The target is a Roadblock/LAMTOR2 domain-containing protein, or possibly one domain of it, and the binder is a nanobody of 116 residues. The site spans a helix near the target's N-terminus, a strand, the start of another helix and the adjoining loops.

Target sequence: MPGIDECLLEAMRLPGARGAALVDWTSGLALGSVGEFPGGDAEAAATEAAELARLAAEQRAFAPEHPNSPESPGSSAADDGHSVEDLIISNRDSYHLLRFVRTDFDSSVFLHVWLGRRDGNLALARIRLEEMAGKLVLG

Starting nanobody: QVQLQESGGGLVQPGGSLRLSCAASGDISSIDMEGWYRQSPGKQRELVATIFKDGKIAHVYSVKGRFTISRENAKNAWYLQMNSLKPEDTGVYYCHALFDDDTESWGQGTQVTVSS

Modelled complex:
């Protein structure tokens, strides 16, 4: 099972990839970081990305589509690791992808990839980040 | 398969410099990325730096600005220039190659020791 460094290097193989990090949004700290980030400050980028990820995970506006049922209320599904799979920010010349990493016991981390828009492929990146998040082993 | 051989390790004072070399033998045309890893005693092997086929470079944050990876295709070699060395940089350094088919090659490792 690939560890953090191997996962981040795999993310850097994506066309157009400029930087990649694994971030814990409860602490705002990067567990690992490679490549470039805007402003050249990977720690500041991790803190800012963590705030956005936490907000996206907590917003009811993005709750699951399934209606509340007697045995499975929608709020419980959202609370049990939230329904948001990724967050994509499209800039004029780049993308930022935040892919939540889901495990049975830990859902506080996400993969962040900064991708050039002209030489990147957003659809490919989404598929590959899902695969990477599924393979990642923490600790 | 491609074989990798490191050289350039040794004992150095804090603040000093070392240059590690990795020589590859065999067909390197399918290498997708060349890199350096290190392993401190009692710890897992960790990435230090990688250079990709297209020339893109990735360093881990802790060595950015101090270490520089470079590649010399004519000699089938890549290098790690390590400046401003600190005691926490002590460890065994391995060169690494990942191929287009996701197979990989590792060197045997070279010891770097930073102490006064």
């Amino acid at each position: 099972m690939p560890g953090i460094d191997e996962c981040l290097l795999e993310a850097m193989r994506l066309p157009g990839a400029r930087g990649a990090a694994l971030v814990d949004w409860t602490s705002g700290l990067a567990l690992g970081s490679v490549g470039e980030f805007p402003g050249g400050d990977a720690e500041a980028a991790a803190t800012e990305a963590a705030e956005l990820a936490r907000l996206a995970a907590e917003q009811r506006a993005f709750a699951p589509e399934h209606p509340n049922s007697p045995e499975s209320p929608g709020s419980s599904a959202a609370d049990d690791g939230h329904s948001v799979e990724d967050l994509i920010i499209s800039n004029r010349d780049s993308y930022h992808l935040l892919r939540f990493v889901r495990t049975d016991f830990d859902s506080s981390v996400f993969l962040h990839v900064w991708l050039g828009r002209r030489d990147g492929n957003l659809a490919l990146a989404r598929i590959r980040l899902e695969e990477m998040a599924g393979k990642l082993v923490l600790g | 398969q491609v074989q990798l051989q490191e050289s350039g390790g040794g004992l150095v004072q804090p603040g000093g410099s070392l240059r590690l070399s990795c020589a590859a033998s065999g067909d390197i045309s399918s290498i997708d990325m060349e890199g350096w890893y290190r392993q401190s005693p009692g710890k897992q092997r960790e990435l230090v730096a990688t250079i990709f086929k297209d020339g893109k470079i990735a360093h881990v944050y802790s060595v950015k600005g101090r270490f520089t990876i470079s590649r010399e295709n004519a000699k089938n070699a890549w290098y790690l220039q390590m400046n401003s060395l600190k005691p926490e940089d002590t460890g065994v350094y391995y060169c690494h190659a990942l191929f287009d088919d996701d197979t990989e090659s590792w060197g045997q490792g070279t010891q770097v020791t930073v102490s006064s």

All structures and binding effects described here are computed, and none is measured. Numbering runs sequentially along each chain rather than following an antibody scheme. Each step mutates the current lead, the best design up to that point.

## Step 1: L98->I

The binder's L98, in CDR3, only grazes target R13. What does L98->I do?

Predicted affinity rises, and this variant becomes the current lead. I98 still only brushes R13, while binder Y61 gains a backbone-to-backbone hydrogen bond with target S33. The effect may be indirect.

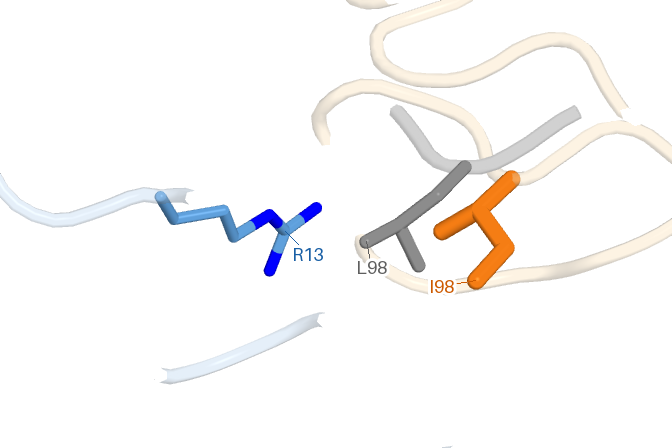
L98->I beside target R13, with the old side chain gray, the new one orange and the target blue. Here and below, any dashes link polar atoms that lie close in one sampled model; the description keeps to bonds found in a majority of the models.

## Step 2: K56->R

In CDR2, binder K56 hydrogen-bonds to the backbone of target M12, L14 and A17. How does K56->R compare?

Predicted binding is weaker. R56 reaches M12 and A17 but misses L14. Binder M33 also leaves target L9, and the Y61 bond to target S33 disappears. Arginine's broad tip may fit this loop less well than lysine's compact amine.

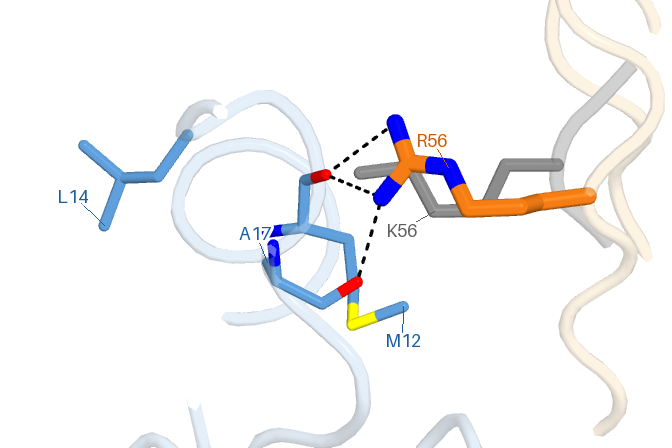
K56->R with target M12, L14 and A17.

## Step 3: D102->Y

Binder D102, in CDR3, forms a salt bridge with target R13. What follows from D102->Y?

The calculation strongly disfavors it. Y102 lies against R13 without pairing with its charge, and the binder's bonds from K56 to target A17 and from Y61 to target S33 are lost. Bulk, lost polar pairing or both could be responsible.

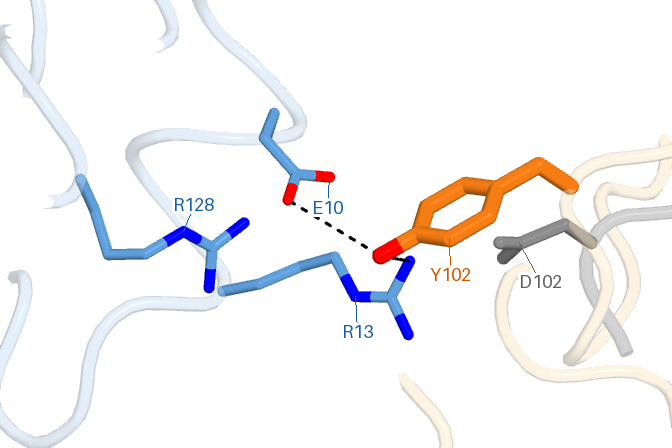
D102->Y with target E10, R13 and R128.

## Step 4: F52->R

The ring of binder F52, in CDR2, rests on target M12 and R13. How does F52->R fare?

Predicted affinity falls. R52 hydrogen-bonds to the target's L14 backbone but gives up the ring's packing. Binder L47 and T50 leave target L9, and K56 loses its bond to M12. New packing by binder V60 and I98 apparently does not compensate.

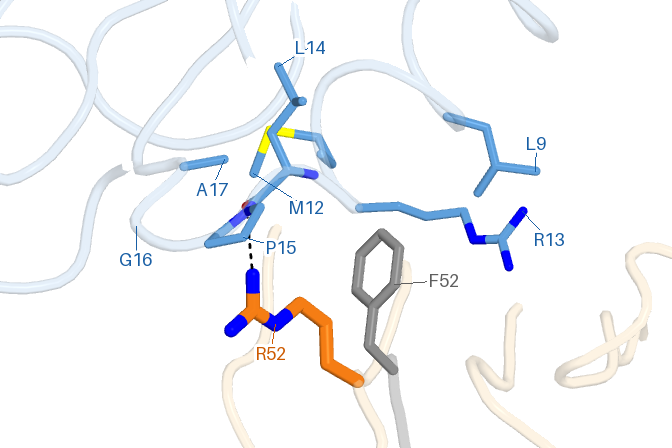
F52->R near target L9, M12, R13 and L14.

## Step 5: H59->I

Binder H59, in CDR2, shares a backbone-to-backbone hydrogen bond with target G35. Does H59->I matter?

It is predicted to stabilize the complex and is carried forward. The bond persists, and neighboring binder A58 now packs against target M12. Isoleucine suits extended backbones, so it may steady this segment.

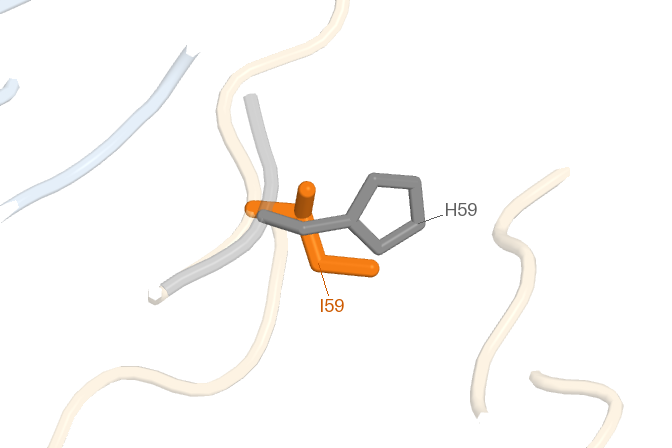
H59->I, with no target residue near enough to draw.

## Step 6: D102->N

Binder D102 still makes its salt bridge with target R13. What does D102->N change?

Predicted binding is about the same, and the current lead keeps D102. Asparagine hydrogen-bonds to R13, suggesting that a small polar partner suffices here even without a charge.

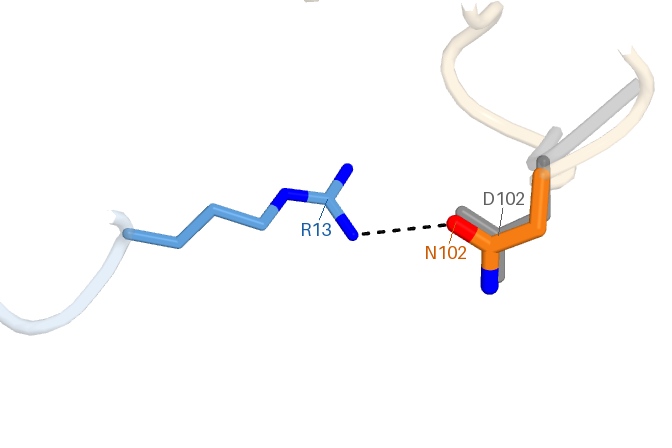
D102->N with target R13.

## Step 7: K56->R

Binder K56 now bonds to the backbone of target M12 and L14. How does K56->R behave in this background?

Predicted affinity falls sharply. R56 keeps those bonds and adds one to target A17, so the contacts do not explain the drop. Lysine is preferred in both backgrounds.

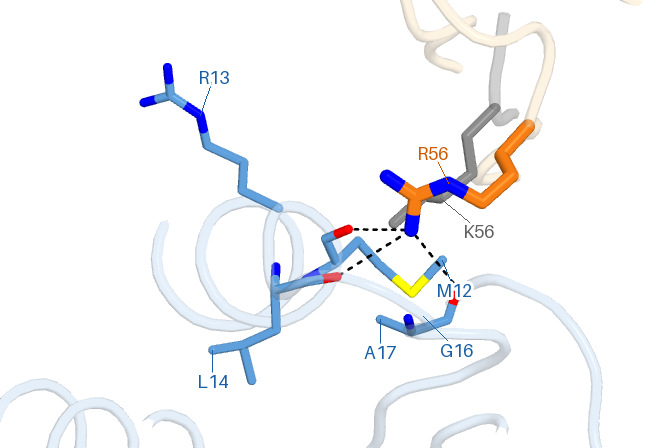
K56->R beside target M12, L14 and A17.

## Step 8: F52->G and I59->T

Binder F52 covers target M12 and R13, and I59 bonds to target G35. What comes of combining F52->G and I59->T?

The pair is predicted to destabilize the complex. T59 retains the backbone bond, but G52 has no lasting contact. Binder V60, I98 and F99 gain contacts, while L47 and T50 leave target L9 and K56 loses its M12 bond. The resemblance to step 4 points to the missing ring, though neither mutation is isolated.

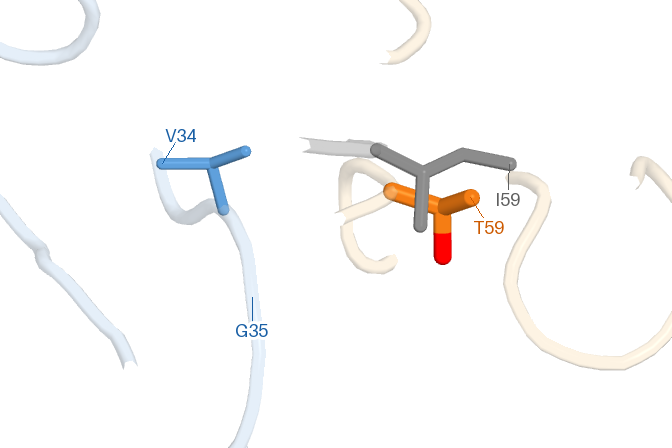
I59->T with target V34 and G35.

## Step 9: E34->A and F99->Y

Neither binder E34, in CDR1, nor F99, in CDR3, touches the target steadily. What is the effect of E34->A with F99->Y?

Predicted binding is stronger, and both mutations enter the current lead. A34 makes no steady contact and Y99 just skims target R13, which explains little. Removing a negative charge might help against this acidic site, but the credit cannot be divided.

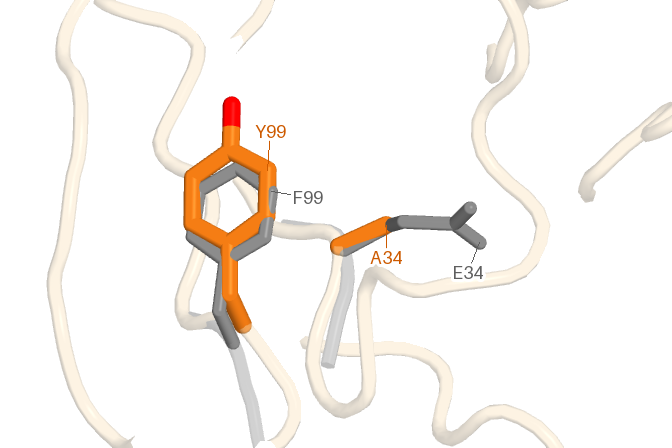
E34->A and F99->Y, with no target residue near enough to draw.

## Step 10: Y99->D

Binder Y99 lightly touches target R13. How does the calculation treat Y99->D?

Predicted affinity holds roughly level, so Y99 stays. D99 has no steady contact, while binder Y37 gains a hydrogen bond to target E6. The ring at 99 seems dispensable.

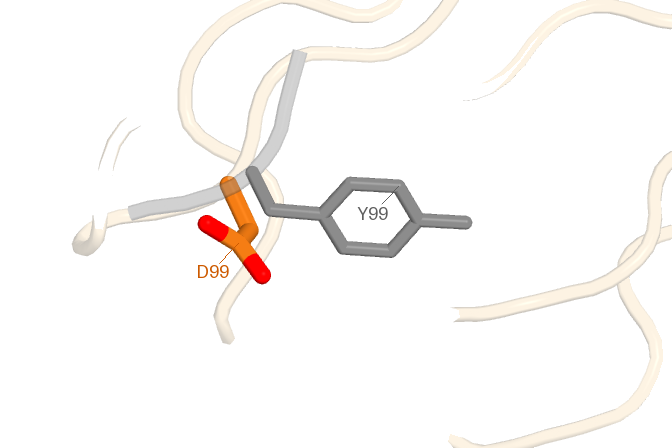
Y99->D, with no target residue near enough to draw.

## Step 11: A58->I

Binder A58, in CDR2, sits against target M12 and V34. What happens with A58->I?

Predicted binding is much weaker. I58 touches the same residues, but binder K56 loses its packing on target M12 and its bond to L14, and I59 loses its bond to G35. The larger side chain probably wedges CDR2 away.

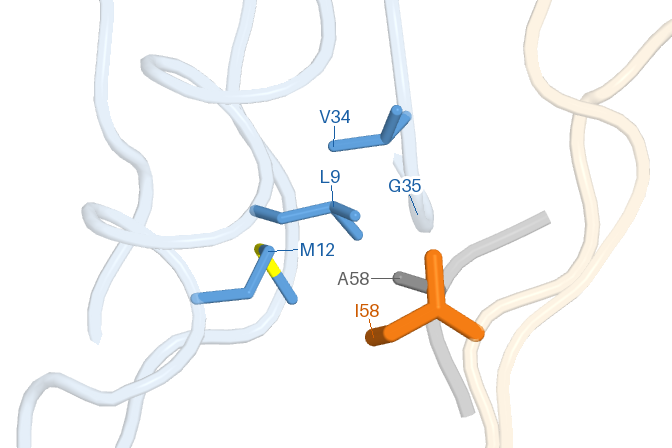
A58->I among target L9, M12, V34 and G35.

## Step 12: D32->G

In CDR1, binder D32 forms a salt bridge with target R13. Where does D32->G leave the design?

The calculation shows no clear preference, and D32 is retained. The bridge disappears, as does binder M33's packing on target L9. Binder D102 may be partner enough for R13.

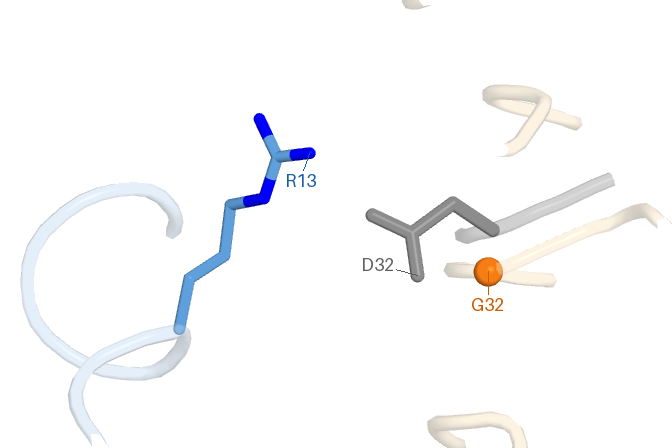
D32->G with target R13.

## Step 13: F52->T

Binder F52 lies across target M12 and R13. What does F52->T bring?

It is heavily disfavored by the calculation, which finds no reliable binding arrangement. New contacts cannot be read, but threonine is presumably too small to replace the ring's packing.

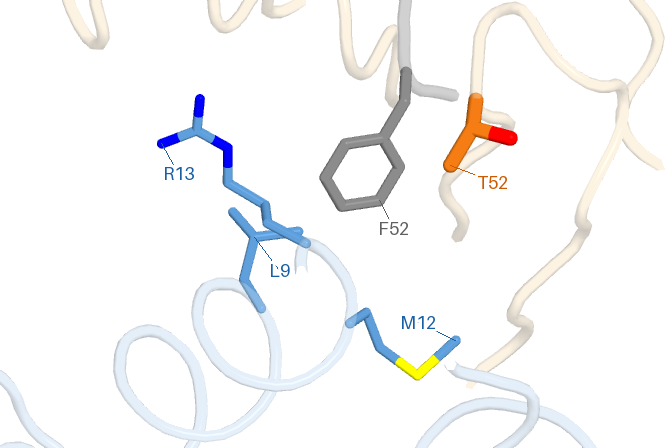
F52->T near target L9, M12 and R13.

## Step 14: I57->V

Binder I57, in CDR2, makes only glancing contact with target M12. Does I57->V make a difference?

Predicted affinity is essentially unchanged, and I57 remains. V57 brushes target M12 and G35, consistent with a peripheral position that tolerates a small trim.

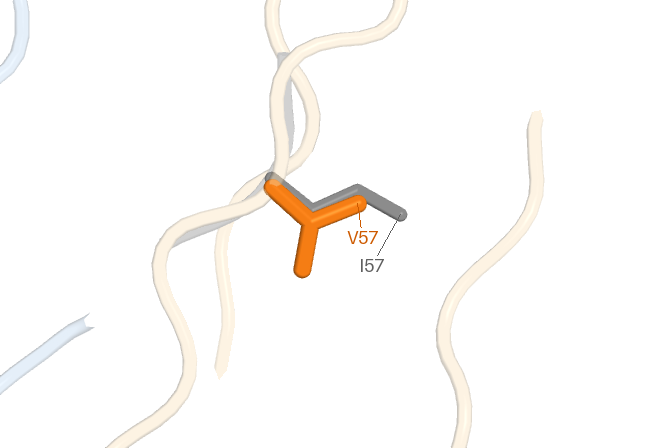
I57->V, with no target residue near enough to draw.

## Step 15: D32->L and D102->A

Binder D32 and D102 both form salt bridges with target R13. What results from D32->L plus D102->A?

Predicted affinity falls steeply, and the binder cannot be placed with confidence. Since changes at either position alone can be tolerated, R13 may need at least one polar partner. Leucine or alanine could also be harmful in itself.

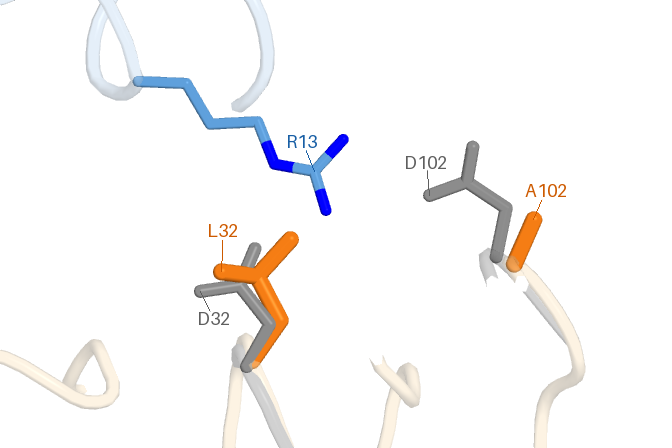
D32->L and D102->A with target R13, the variant laid onto the earlier design's pose.

## Step 16: A58->Y

The methyl group of binder A58 meets target M12 and V34. How does A58->Y play out?

It is predicted to destabilize the complex severely. The binder shifts, with Y58 hydrogen-bonding to target D5 and packing against D5, L8, L9 and V34. Despite other new contacts, binder L47 loses its hold on D5 and F52 leaves target R13. As in step 11, the space appears too tight for a larger residue.

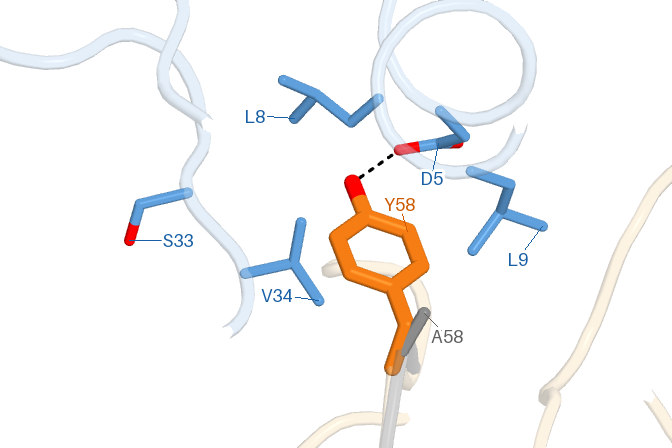
A58->Y with target D5, L8, L9, S33 and V34, the old binder laid onto the new pose.

## Step 17: D32->N and F52->G

Binder D32 pairs with target R13, and F52 packs against M12 and R13. What do D32->N and F52->G do together?

Predicted binding is far weaker, with no dependable pose. Losing the ring is the likelier cause, but G52 still allowed a pose in step 8, so N32 or the changed background may contribute.

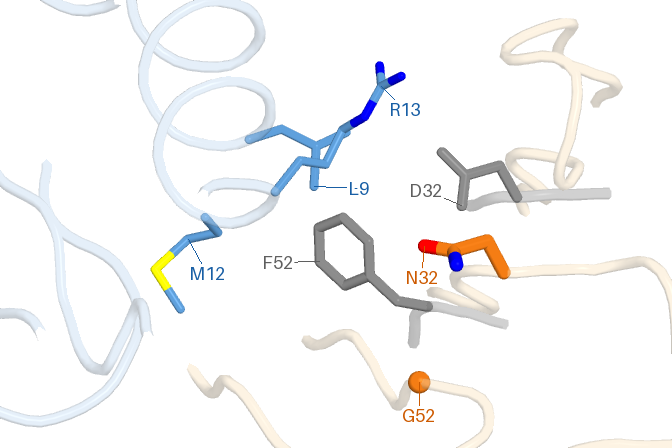
D32->N and F52->G near target L9, M12 and R13.

## What the target wants

The best design comes from step 9 and carries L98->I, H59->I, E34->A and F99->Y. Its modelled interface is confident, and its predicted binding is much stronger than that of the starting nanobody.

Final sequence: QVQLQESGGGLVQPGGSLRLSCAASGDISSIDMAGWYRQSPGKQRELVATIFKDGKIAIVYSVKGRFTISRENAKNAWYLQMNSLKPEDTGVYYCHAIYDDDTESWGQGTQVTVSS

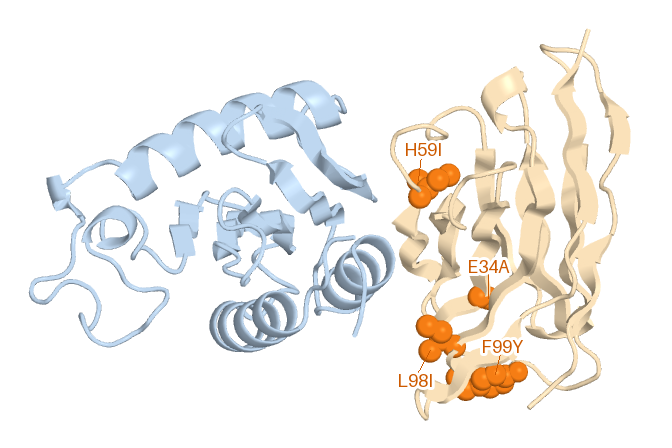
The final complex, with the target pale blue, the binder pale orange and side chains that differ from the start as orange spheres.

The predictions favor a CDR2 fitted closely around target M12: an aromatic ring at binder 52, a small alanine at 58, and lysine at 56 to meet the target's backbone. Isoleucine is preferred to histidine at 59, whose backbone bonds to target G35. Target R13 appears to want a small polar or acidic partner, supplied by binder D32 and D102.

Binder M33, L47 and T50 cover target L9, while framework Y61 meets target S33, A42 and E43, and K64 pairs with target E36. These positions were not varied, so their preferences are untested.

The calculations argue against bulk at binder 58, arginine at 56, tyrosine at 102, losing the ring at 52, and making both partners of R13 nonpolar. The favored mutations all involve side chains with little direct target contact, which suggests preserving the central contacts and refining the residues around them.